# Minibinder positions against glutathione-specific gamma-glutamylcyclotransferase

The target is glutathione-specific gamma-glutamylcyclotransferase from Paraburkholderia.

Target sequence (possibly one domain of the protein): MVEFEKRQVATLHGWHRSFCLRMVAGRASLNNPGRMLALQRGSHTQGVVLKLPEATLEEELGLREMVLGSYQPTWAPVTLDDGTETHAIAFVADESREKFEADSCVETVAPLISAASGKFGSNTEYLLKLHEALSECSVEDRYIAELANAVYRLSRVATCDVTGTSE

Parent sequence of the binder, a 70-residue minibinder: MKKLEIIFKNGDGNIKSLKSGEGQEYKLLFIELTKDELIIKVQTEKGHIIEHIIDEFELDMIDIESIKIE

Here is the predicted structure of the unmutated complex.
């Protein structure tokens, strides 16, 4: 996700959201690894495109590279909500990196997310905040919604074991 | 004004720093760390002011060693 001046919903072609990166700190631990979001090659996704001033583009990208370092900037085709076809820079997962996990289907990832926590809180909280953020931008992502629902169902099973009949 | 410095390990594991004062490629003007975000504002060597927000999804990718405000 890139921070820019003008926001616009668009469809990014060739890339989709996936919890394909292993997380071992922050909202996970080495003993209970979690997952974090990246763009993975294939399909498409709806997201927010920001237009950067041309005069500062290189400086914006340079600062972002200094801070993050791990994502790979790449040009990708987008269709804006008015039908205009153009290109935008997307920061995508590097599938050659050790952190990359090939299996990111909901069935695999939901138990991992539901079990992971670390210094900053739970991996579940990370996912649910992402889901909420997409909803606030009117962005639809079926994979994220399905994953959030699956993790929610796992948490309700644990809660019902404790007290369900008296309250 | 105040002297600002942040030292952190970036997503690739390399030690980086941003600080206030003249002569910096990115002159740190403002820094705020909340539970959910790290917000920085810098002035570039060309004089442009840019703001970078590291949201919570990206914040887990870096390792902040210190933030100094003097």
């Amino acid at each position: 996700m890139v921070e820019f001046e003008k926001r616009q919903v668009a469809t990014l072609h060739g890339w989709h959201r996936s919890f394909c990166l292993r997380m071992v700190a922050g909202r996970a631990s080495l003993n209970n690894p979690g997952r974090m979001l990246a763009l993975q090659r294939g399909s498409h996704t709806q997201g927010v495109v920001l237009k950067l001033p041309e005069a500062t583009l290189e400086e914006e990208l340079g600062l972002r590279e200094m801070v993050l370092g791990s994502y790979q900037p790449t040009w990708a085709p987008v269709t804006l909500d008015d039908g205009t076809e153009t290109h935008a820079i997307a920061f995508v997962a590097d599938e050659s990196r050790e952190k990359f996990e090939a299996d990111s289907c909901v069935e695999t990832v939901a138990p991992l997310i539901s079990a992971a926590s670390g210094k900053f809180g739970s991996n579940t909280e990370y996912l649910l905040k992402l889901h909420e953020a997409l909803s606030e931008c009117s962005v639809e992502d079926r994979y994220i919604a399905e994953l959030a629902n699956a993790v929610y169902r796992l948490s309700r099973v644990a809660t019902c074991d404790v007290t369900g009949t008296s309250e | 004004m105040k002297k600002l410095e942040i030292i952190f390990k970036n997503g690739d594991g390399n030690i980086k720093s941003l600080k206030s004062g003249e002569g910096q490629e990115y002159k740190l003007l403002f820094i705020e760390l909340t539970k959910d975000e790290l917000i920085i504002k810098v002035q570039t060597e060309k004089g442009h002011i840019i703001e970078h927000i590291i949201d919570e999804f990206e914040l887990d990718m870096i390792d902040i060693e210190s933030i100094k405000i003097e």

Both the structures and the binding outcomes on this page are computed from modelled complexes of the two proteins; none of them is a measurement.

## Strand 5 and the start of the helix

The first mutant carries two edits, E51D in the binder's strand 5 and F57T in its helix 1. The calculation neither favors nor disfavors the pair, and the parent sequence stays as it is. In the parent, Glu51 only grazes the target's Glu60, while Phe57 lies against Tyr126, Lys129 and Leu130 of the target. Asp51 has no lasting contact. Thr57 gives up the aromatic packing, but its backbone now hydrogen-bonds to Tyr126. Nearby, the binder's Ile50 loses its contacts with target residues Thr56 and Leu63. Perhaps the new hydrogen bond offsets some of the lost packing, though the two edits are not separated here.

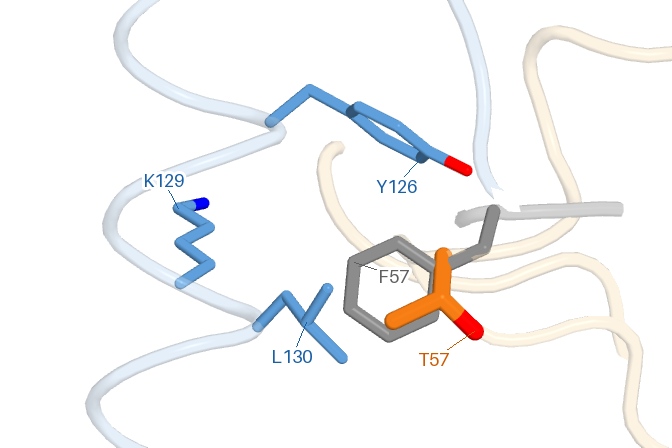
Close-up of F57T, with the old side chain in gray, the new one in orange and the target's Tyr126, Lys129 and Leu130 in blue. Each close-up shows one of several predicted models, with close polar atoms joined by dashes; the text counts only contacts that most of the models share.

## Strand 1 and the far end of the helix

The next mutant combines F8K in strand 1 with D60Y near the end of helix 1. It is strongly disfavored by the calculation, and neither edit is kept. Phe8 of the parent rests on the target's Val67, and Asp60 rests on the target's Arg27. With both edits in place, the model finds no reliable position for the binder, so there are no new contacts to read. Lysine would set a charge against the greasy Val67, and tyrosine is much bulkier than aspartate; either could plausibly be the problem, and this mutant cannot say which.

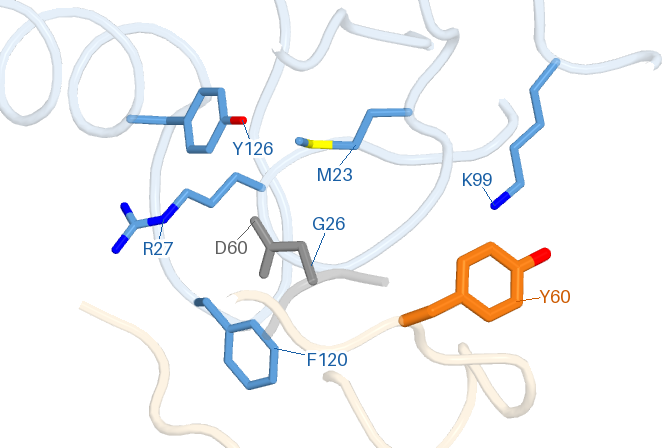
Close-up of D60Y, laid onto the parent's pose, with the target's Met23, Gly26, Arg27, Lys99, Phe120 and Tyr126.

Still in strand 1, a mutant with the single edit N10D follows. Its outcome is level with that of the parent sequence, which is retained. Asn10 hydrogen-bonds through its side chain to the backbone of the target's Met66 and packs against Val67. Asp10 has almost the same size but carries a negative charge, and it keeps only light contact with Met66, Val67, Leu68 and Gly69. Meanwhile the binder's Lys16 gains a hydrogen bond to the backbone of Met66. That new bond may compensate for the one lost at position 10.

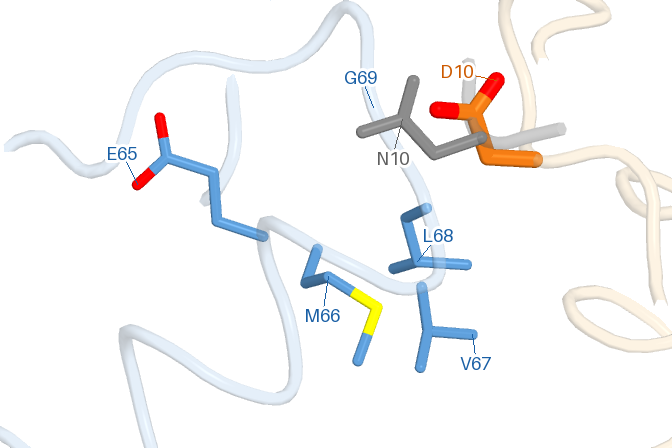
Close-up of N10D, with the target's Glu65, Met66, Val67, Leu68 and Gly69.

## The face of strand 5 and the Asp12 loop

Two isoleucines of strand 5 change together in the mutant with I50T and I54K. The calculation disfavors it by a wide margin, and the parent sequence stands. Ile50 covers the target's Thr56, Glu59, Glu60 and Leu63, and Ile54 covers Val67. No dependable arrangement emerges for the mutant. Both edits take away greasy surface, threonine by being smaller and more polar, lysine by bringing in a charge, and that shared loss is a likely reason. How much each contributes is unknown.

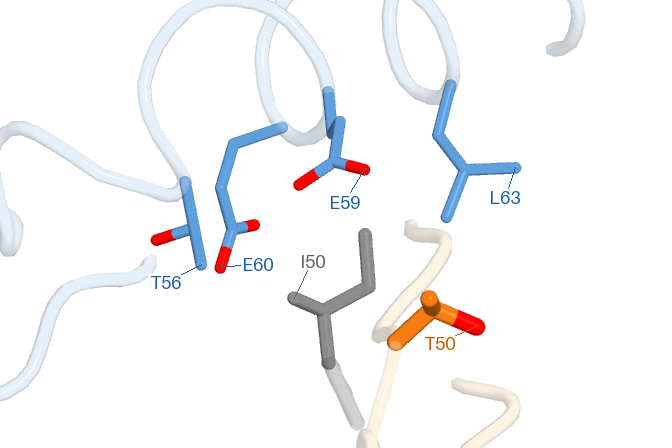
Close-up of I50T, laid onto the parent's pose, with the target's Thr56, Glu59, Glu60 and Leu63.

In the loop after strand 1, one mutant makes the single edit D12S. It is disfavored by the calculation, plainly though not as heavily as the strand 5 pair, and Asp12 remains. In the parent, Asp12 does several jobs at once: it packs on the target's Gly69 and Ser70, hydrogen-bonds to Ser70 and forms a salt bridge with Arg97. The model of the mutant is too uncertain to show what Ser12 does instead. Serine has no charge, so it cannot pair with Arg97 in the same way, which probably accounts for at least part of the result.

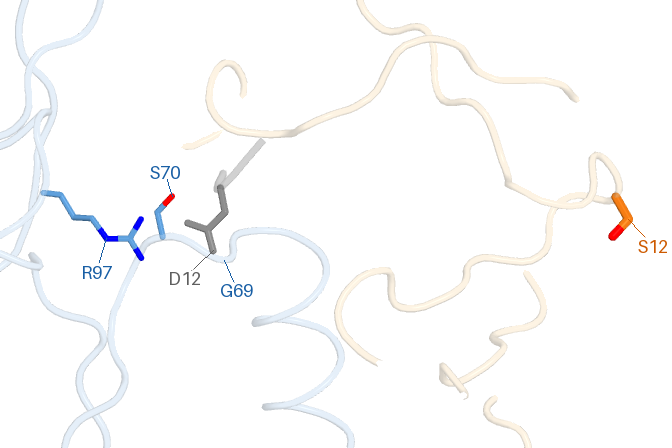
Close-up of D12S, laid onto the parent's pose, with the target's Gly69, Ser70 and Arg97.

## Position 60, strand 4 and the end of the helix

D60F is tested by itself in the next mutant. The calculation strongly disfavors it, so Asp60 stays. Asp60 sits late in helix 1 and packs on the target's Arg27. For Phe60 the model offers no trustworthy placement. Like tyrosine in the earlier double mutant, phenylalanine is a large aromatic ring where a small side chain had been, so a shortage of room is a reasonable inference.

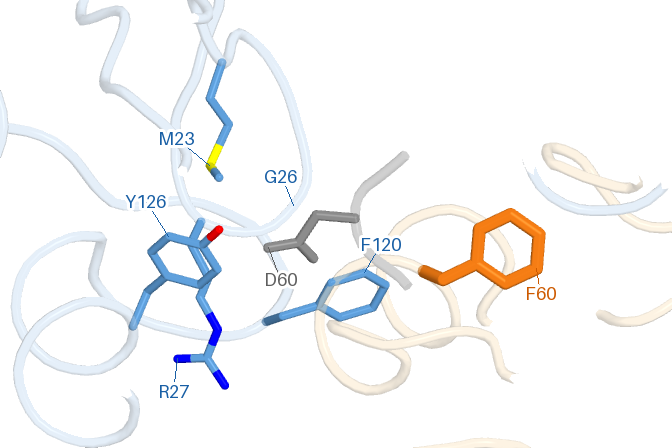
Close-up of D60F, laid onto the parent's pose, with the target's Met23, Gly26, Arg27, Phe120 and Tyr126.

Another mutant changes the same position to a different residue and adds an edit in strand 4: I40F with D60S. This pair is favored by the calculation, by a clear margin, and both edits are carried forward. Ile40 has no lasting contact with the target, whereas Phe40 packs on Leu63 and Val67. Ser60 leaves Arg27 and packs on the target's Tyr126 instead. The larger greasy surface of phenylalanine at position 40 is a plausible source of the gain, but the two edits arrive together and their shares are not known. The parent sequence now has Phe40 and Ser60.

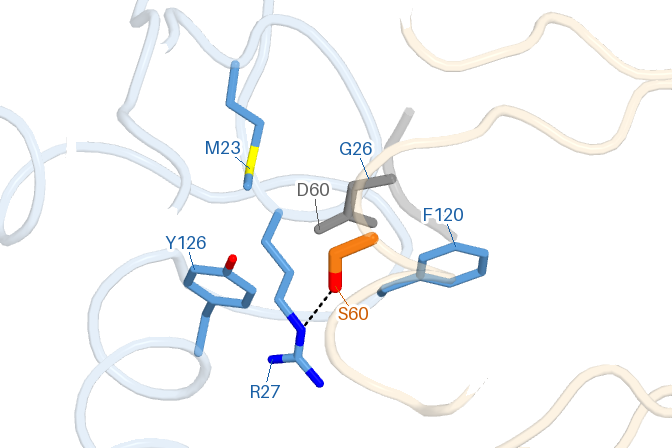
Close-up of D60S, with the target's Met23, Gly26, Arg27, Phe120 and Tyr126.

At the last turn of the helix, a mutant takes the single edit M61E. The calculation sees no real difference from the parent sequence, and Met61 is kept. Met61 packs on the target's Met36 and Tyr71. Glu61 still packs on both and adds a hydrogen bond to Tyr71, while the binder's Asn10 loses its packing on Val67. The added bond may balance the swap of a greasy side chain for a charged one.

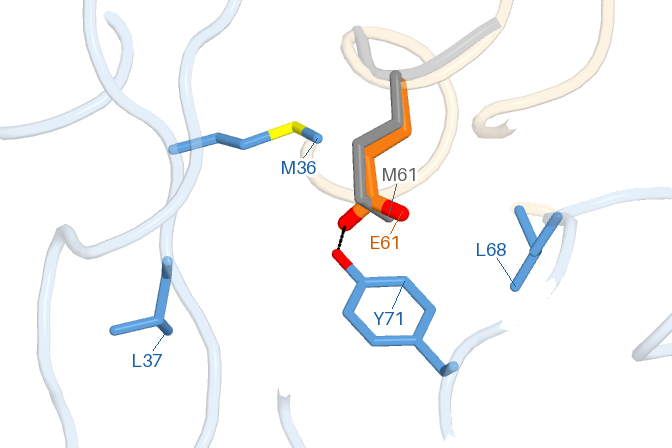
Close-up of M61E, with the target's Met36, Leu37, Leu68 and Tyr71.

## Strand 1 with strand 6, then strands 2 and 5

F8Y in strand 1 and D63T in strand 6 make up the next mutant. It falls well below the parent sequence in the calculation, and both edits are dropped. Phe8 packs on the target's Val67, and Asp63 forms a salt bridge with the target's Lys119. The mutant's pose is not predicted with any confidence. Threonine is uncharged and cannot keep the salt bridge, which is one likely cost; whether the extra hydroxyl of Tyr8 also matters is left open by the pairing.

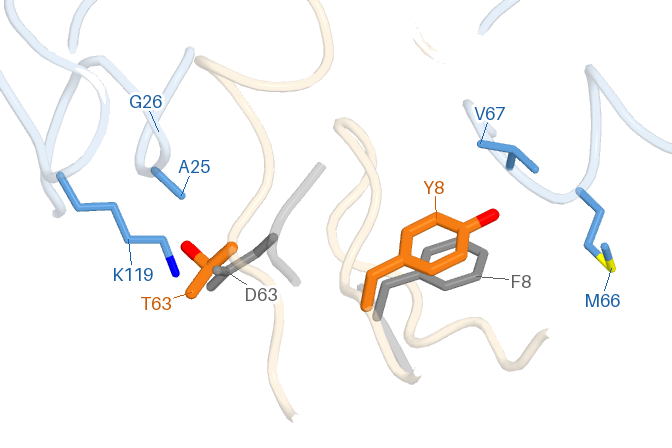
Close-up of F8Y and D63T, laid onto the parent's pose, with the target's Ala25, Gly26, Met66, Val67 and Lys119.

F8K now appears as the only edit in a mutant. It is strongly disfavored by the calculation, and Phe8 remains. This time the loss belongs to position 8 alone. Phe8 packs on Val67 in the parent, and with Lys8 the model no longer gives a binding pose that can be trusted. A charged side chain is a poor match for a greasy valine, and that is the simplest explanation.

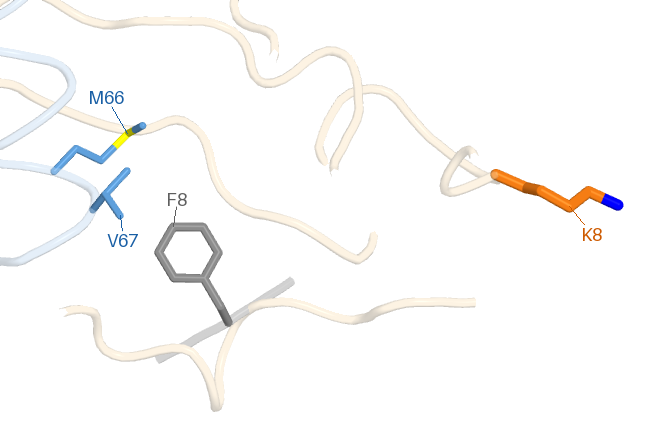
Close-up of F8K, laid onto the parent's pose, with the target's Met66 and Val67.

The following mutant pairs L18S in strand 2 with H48D in strand 5. Here too the calculation is heavily unfavorable, and the parent sequence is unchanged. Leu18 packs on the target's Met66. His48 packs on the target's Thr56 and hydrogen-bonds to Glu59. Once both are replaced, the predicted complex becomes unreliable. Asp48 would bring a negative charge close to the negative Glu59, a probable source of repulsion, but the loss of Leu18's greasy surface could weigh as much.

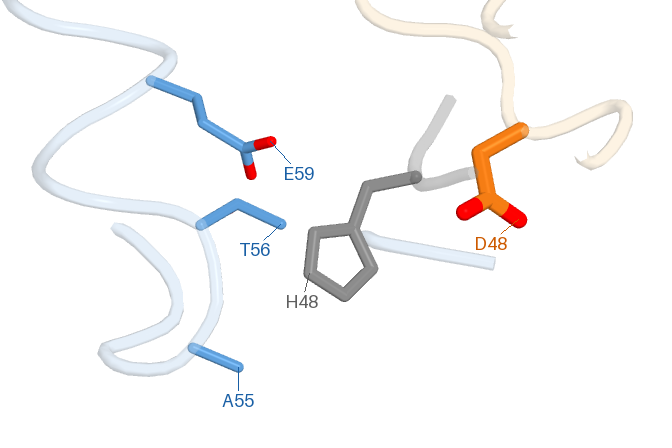
Close-up of H48D, laid onto the parent's pose, with the target's Ala55, Thr56 and Glu59.

## The helix against Tyr126, Lys129 and Leu130

Position 57 comes up again in a mutant with the single edit F57L. It is strongly favored by the calculation, and Leu57 is carried forward. Phe57 packs on the target's Tyr126, Lys129, Leu130 and Ala133; Leu57 keeps the first three and lets go of Ala133. Around it, the binder's Glu56 gains packing on Phe120, and Ser60 and Ile62 gain backbone-to-backbone hydrogen bonds with the target's Arg27 and Gly26. Glu58 loses its salt bridge with Arg64. Leucine is smaller yet still greasy, which may let the helix settle better, although the contacts alone do not explain so large a gain.

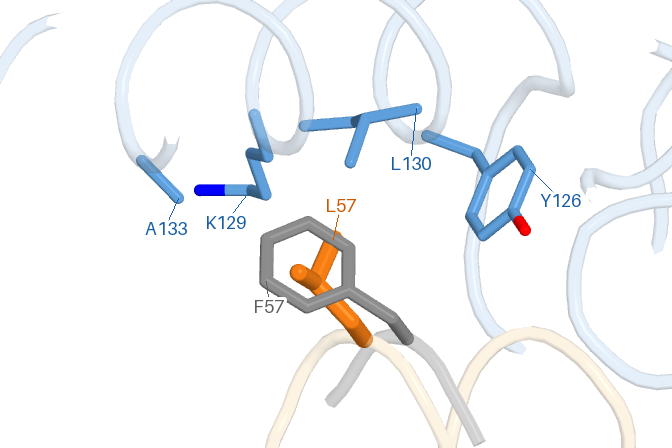
Close-up of F57L, with the target's Tyr126, Lys129, Leu130 and Ala133.

M61E is then made a second time, now on the parent sequence that has Leu57. The calculation strongly disfavors it, and Met61 stays. Met61 packs on Met36, Leu68 and Tyr71 of the target. Glu61 keeps only Met36 as a packing partner, though it hydrogen-bonds to Tyr71 and Tyr126. Glu58 regains its salt bridge with Arg64, but Asn10 and Gly11 each lose a contact with Val67, and Glu56 loses Phe120. The lost greasy packing may contribute. Why the same edit is neutral beside Phe57 and costly beside Leu57 is not clear from the contacts.

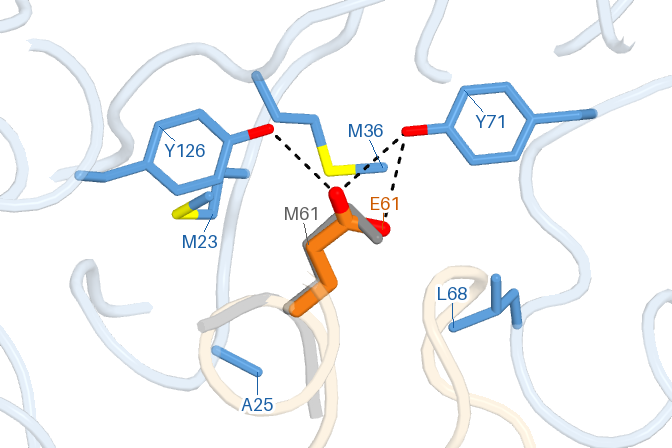
Close-up of M61E, with the target's Met23, Ala25, Met36, Leu68, Tyr71 and Tyr126.

Next, L57E in the helix is joined by E65P in strand 6. The outcome is strongly disfavored by the calculation, and both original residues remain. Leu57 packs on Tyr126, Lys129 and Leu130, and Glu65 forms a salt bridge with the target's Lys119. The model cannot place the mutant securely. Proline has no charge to offer Lys119, so that salt bridge must go; glutamate at position 57 also gives up greasy surface, and the two effects cannot be told apart.

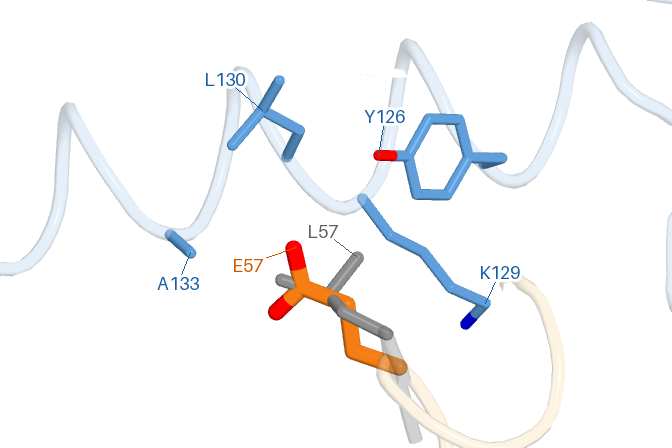
Close-up of L57E, laid onto the parent's pose, with the target's Tyr126, Lys129, Leu130 and Ala133.

Two neighbors in the helix change in the mutant with E56Q and L59M. The calculation marks it down severely, and neither edit is taken up. Glu56 packs on Phe120 and Lys129 and forms a salt bridge with Lys129. Gln56 still packs on Lys129 and hydrogen-bonds to it, but the salt bridge and the Phe120 contact are gone. Met59 packs on Phe120 just as Leu59 does. Further along, Ser60 and Ile62 lose their backbone hydrogen bonds with Arg27 and Gly26, and Asp63 trades packing on Ala25 for a salt bridge with Lys119. Losing the negative charge opposite Lys129 is a likely factor, with L59M's share unresolved.

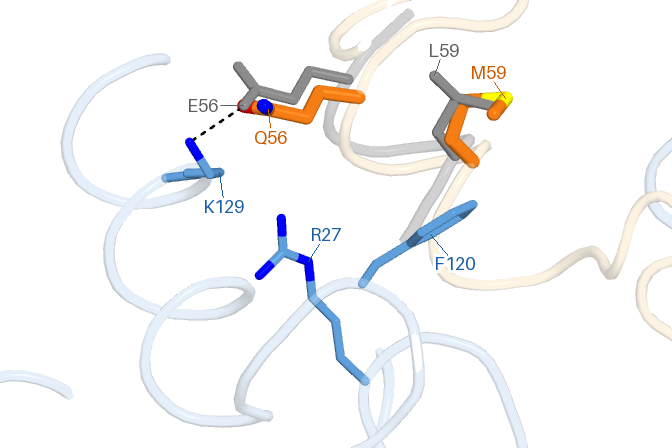
Close-up of E56Q and L59M, with the target's Arg27, Phe120 and Lys129.

## Strand 5 together with the helix

H52E in strand 5 and L59D in the helix form the next mutant. It is strongly disfavored by the calculation, leaving the parent sequence in place. His52 packs on the target's Leu63 and Arg64, and Leu59 packs on Phe120. The mutant has no pose firm enough to interpret. Asp59 would put a small charged group where a greasy one meets an aromatic ring, a probable mismatch. What H52E does without it is not known.

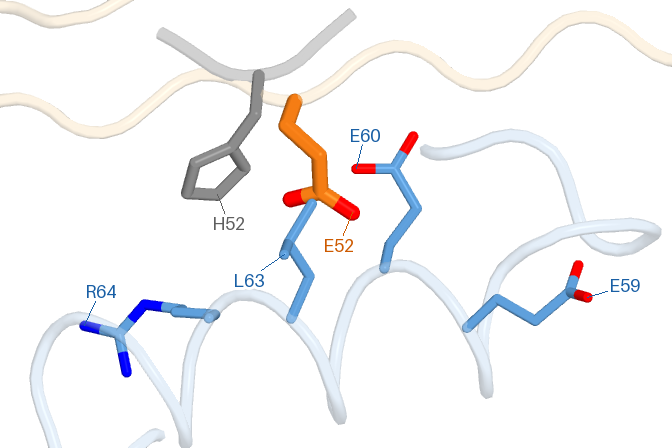
Close-up of H52E, laid onto the parent's pose, with the target's Glu59, Glu60, Leu63 and Arg64.

The same two elements are edited in the mutant with I54V and E56M. Again the calculation is strongly against the change, and the parent sequence holds. Ile54 packs on Val67, and the shorter Val54 only just reaches it. Met56 still packs on Lys129 but loses both the salt bridge with it and the contact with Phe120. Glu58 regains its salt bridge with Arg64, and Ile62 now packs on Val67, evidently without making up the difference. As with E56Q, the missing negative charge at position 56 is a reasonable suspect, though I54V may add to the loss.

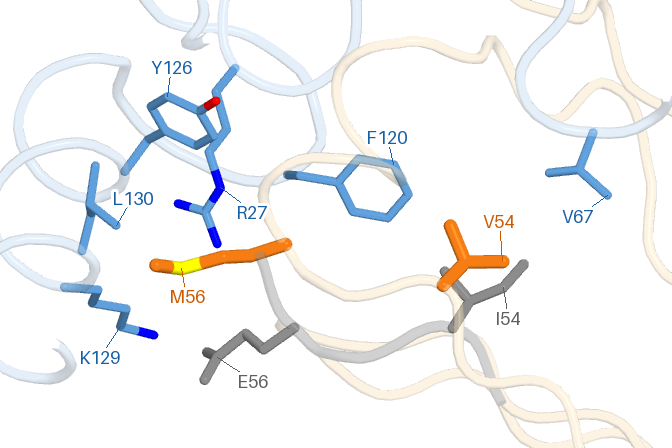
Close-up of I54V and E56M, with the target's Arg27, Val67, Phe120, Tyr126, Lys129 and Leu130.

## Strand 2, position 60 and strand 3

S17D in strand 2 is combined with S60K in the helix. The mutant is strongly disfavored by the calculation, and both serines stay. Ser17 has no steady contact with the target. Ser60 has several: it packs on Arg27 and Tyr126, and it hydrogen-bonds to Arg27 through both its backbone and its side chain. The mutant's own contacts cannot be read, because its predicted pose is not reliable. Lys60 would be larger and would bring a positive charge up to the positive Arg27, which makes it the likelier culprit, though S17D is not cleared.

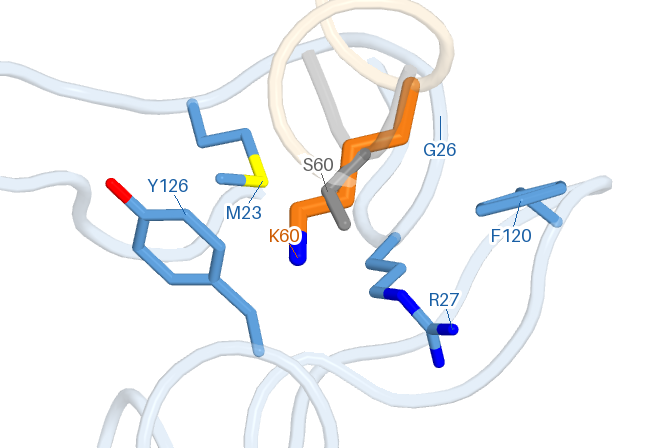
Close-up of S60K, laid onto the parent's pose, with the target's Met23, Gly26, Arg27, Phe120 and Tyr126.

In strand 3, a mutant carries the single edit Y26T. The calculation disfavors it strongly, and Tyr26 is retained. The side chain of Tyr26 hydrogen-bonds to the backbone of the target's Glu59 and Leu63 and packs on Leu63 and Met66. Thr26 has only a faint contact with Leu63. The binder's Val42 and Ile50 move onto Leu63 and Ile62 onto Val67, but Phe40 and His52 lose Leu63, and Glu56 loses Phe120. Threonine is much smaller than tyrosine, so it probably cannot fill the same space or make the same bonds.

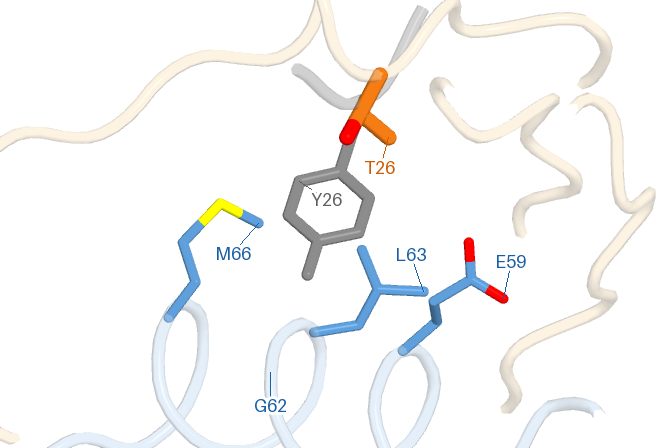
Close-up of Y26T, with the target's Glu59, Gly62, Leu63 and Met66.

## The final sequence

The best design overall is the parent sequence as it now stands, with I40F, F57L and D60S relative to the start. The calculation strongly favors it over the starting sequence, and its interface is predicted with confidence.

Final sequence of the binder: MKKLEIIFKNGDGNIKSLKSGEGQEYKLLFIELTKDELIFKVQTEKGHIIEHIIDELELSMIDIESIKIE

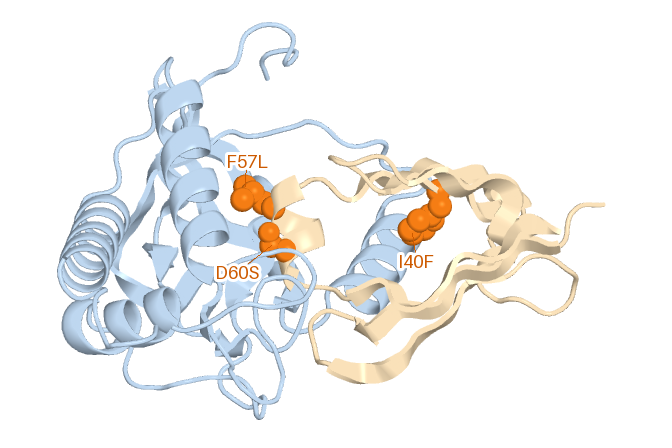
The whole final complex, with the target in pale blue, the binder in pale orange and the side chains that differ from the start as orange spheres.

## What this target wants from a binder

The predictions favor a binder that covers the target's Leu63, Met66 and Val67 with greasy and aromatic side chains. Phe8 and Tyr26 have the clearest support, since F8K and Y26T are each strongly disfavored alone. Phe40 adds to the same patch, though its benefit is seen only together with D60S. Leu18, Ile50 and Ile54 appear to belong there too, but they are tested only in pairs.

Around that patch, the predictions favor matched charges. Asp12, facing Arg97 and Ser70, is supported by a single edit. Glu56, facing Lys129, fares badly as either glutamine or methionine, each time with a second edit present. Asp63 and Glu65, near Lys119, look useful on similarly shared evidence.

Along the helix, size and polarity both seem to count. Position 57 does best with leucine; phenylalanine is acceptable, threonine is about equal to phenylalanine when paired with E51D, and glutamate does poorly alongside E65P. Position 60, beside Arg27 and Tyr126, appears to need a small side chain: phenylalanine alone is strongly disfavored, tyrosine and lysine fail in pairs, and serine is part of a favored pair. Met61 is the safer choice next to Leu57, even though glutamate is tolerated next to Phe57. Position 10 is more forgiving, accepting asparagine or aspartate.

What the predictions advise against is a charge facing Val67 from position 8, a bulky side chain at position 60, a small replacement for Tyr26 and the loss of the negative charge at position 12.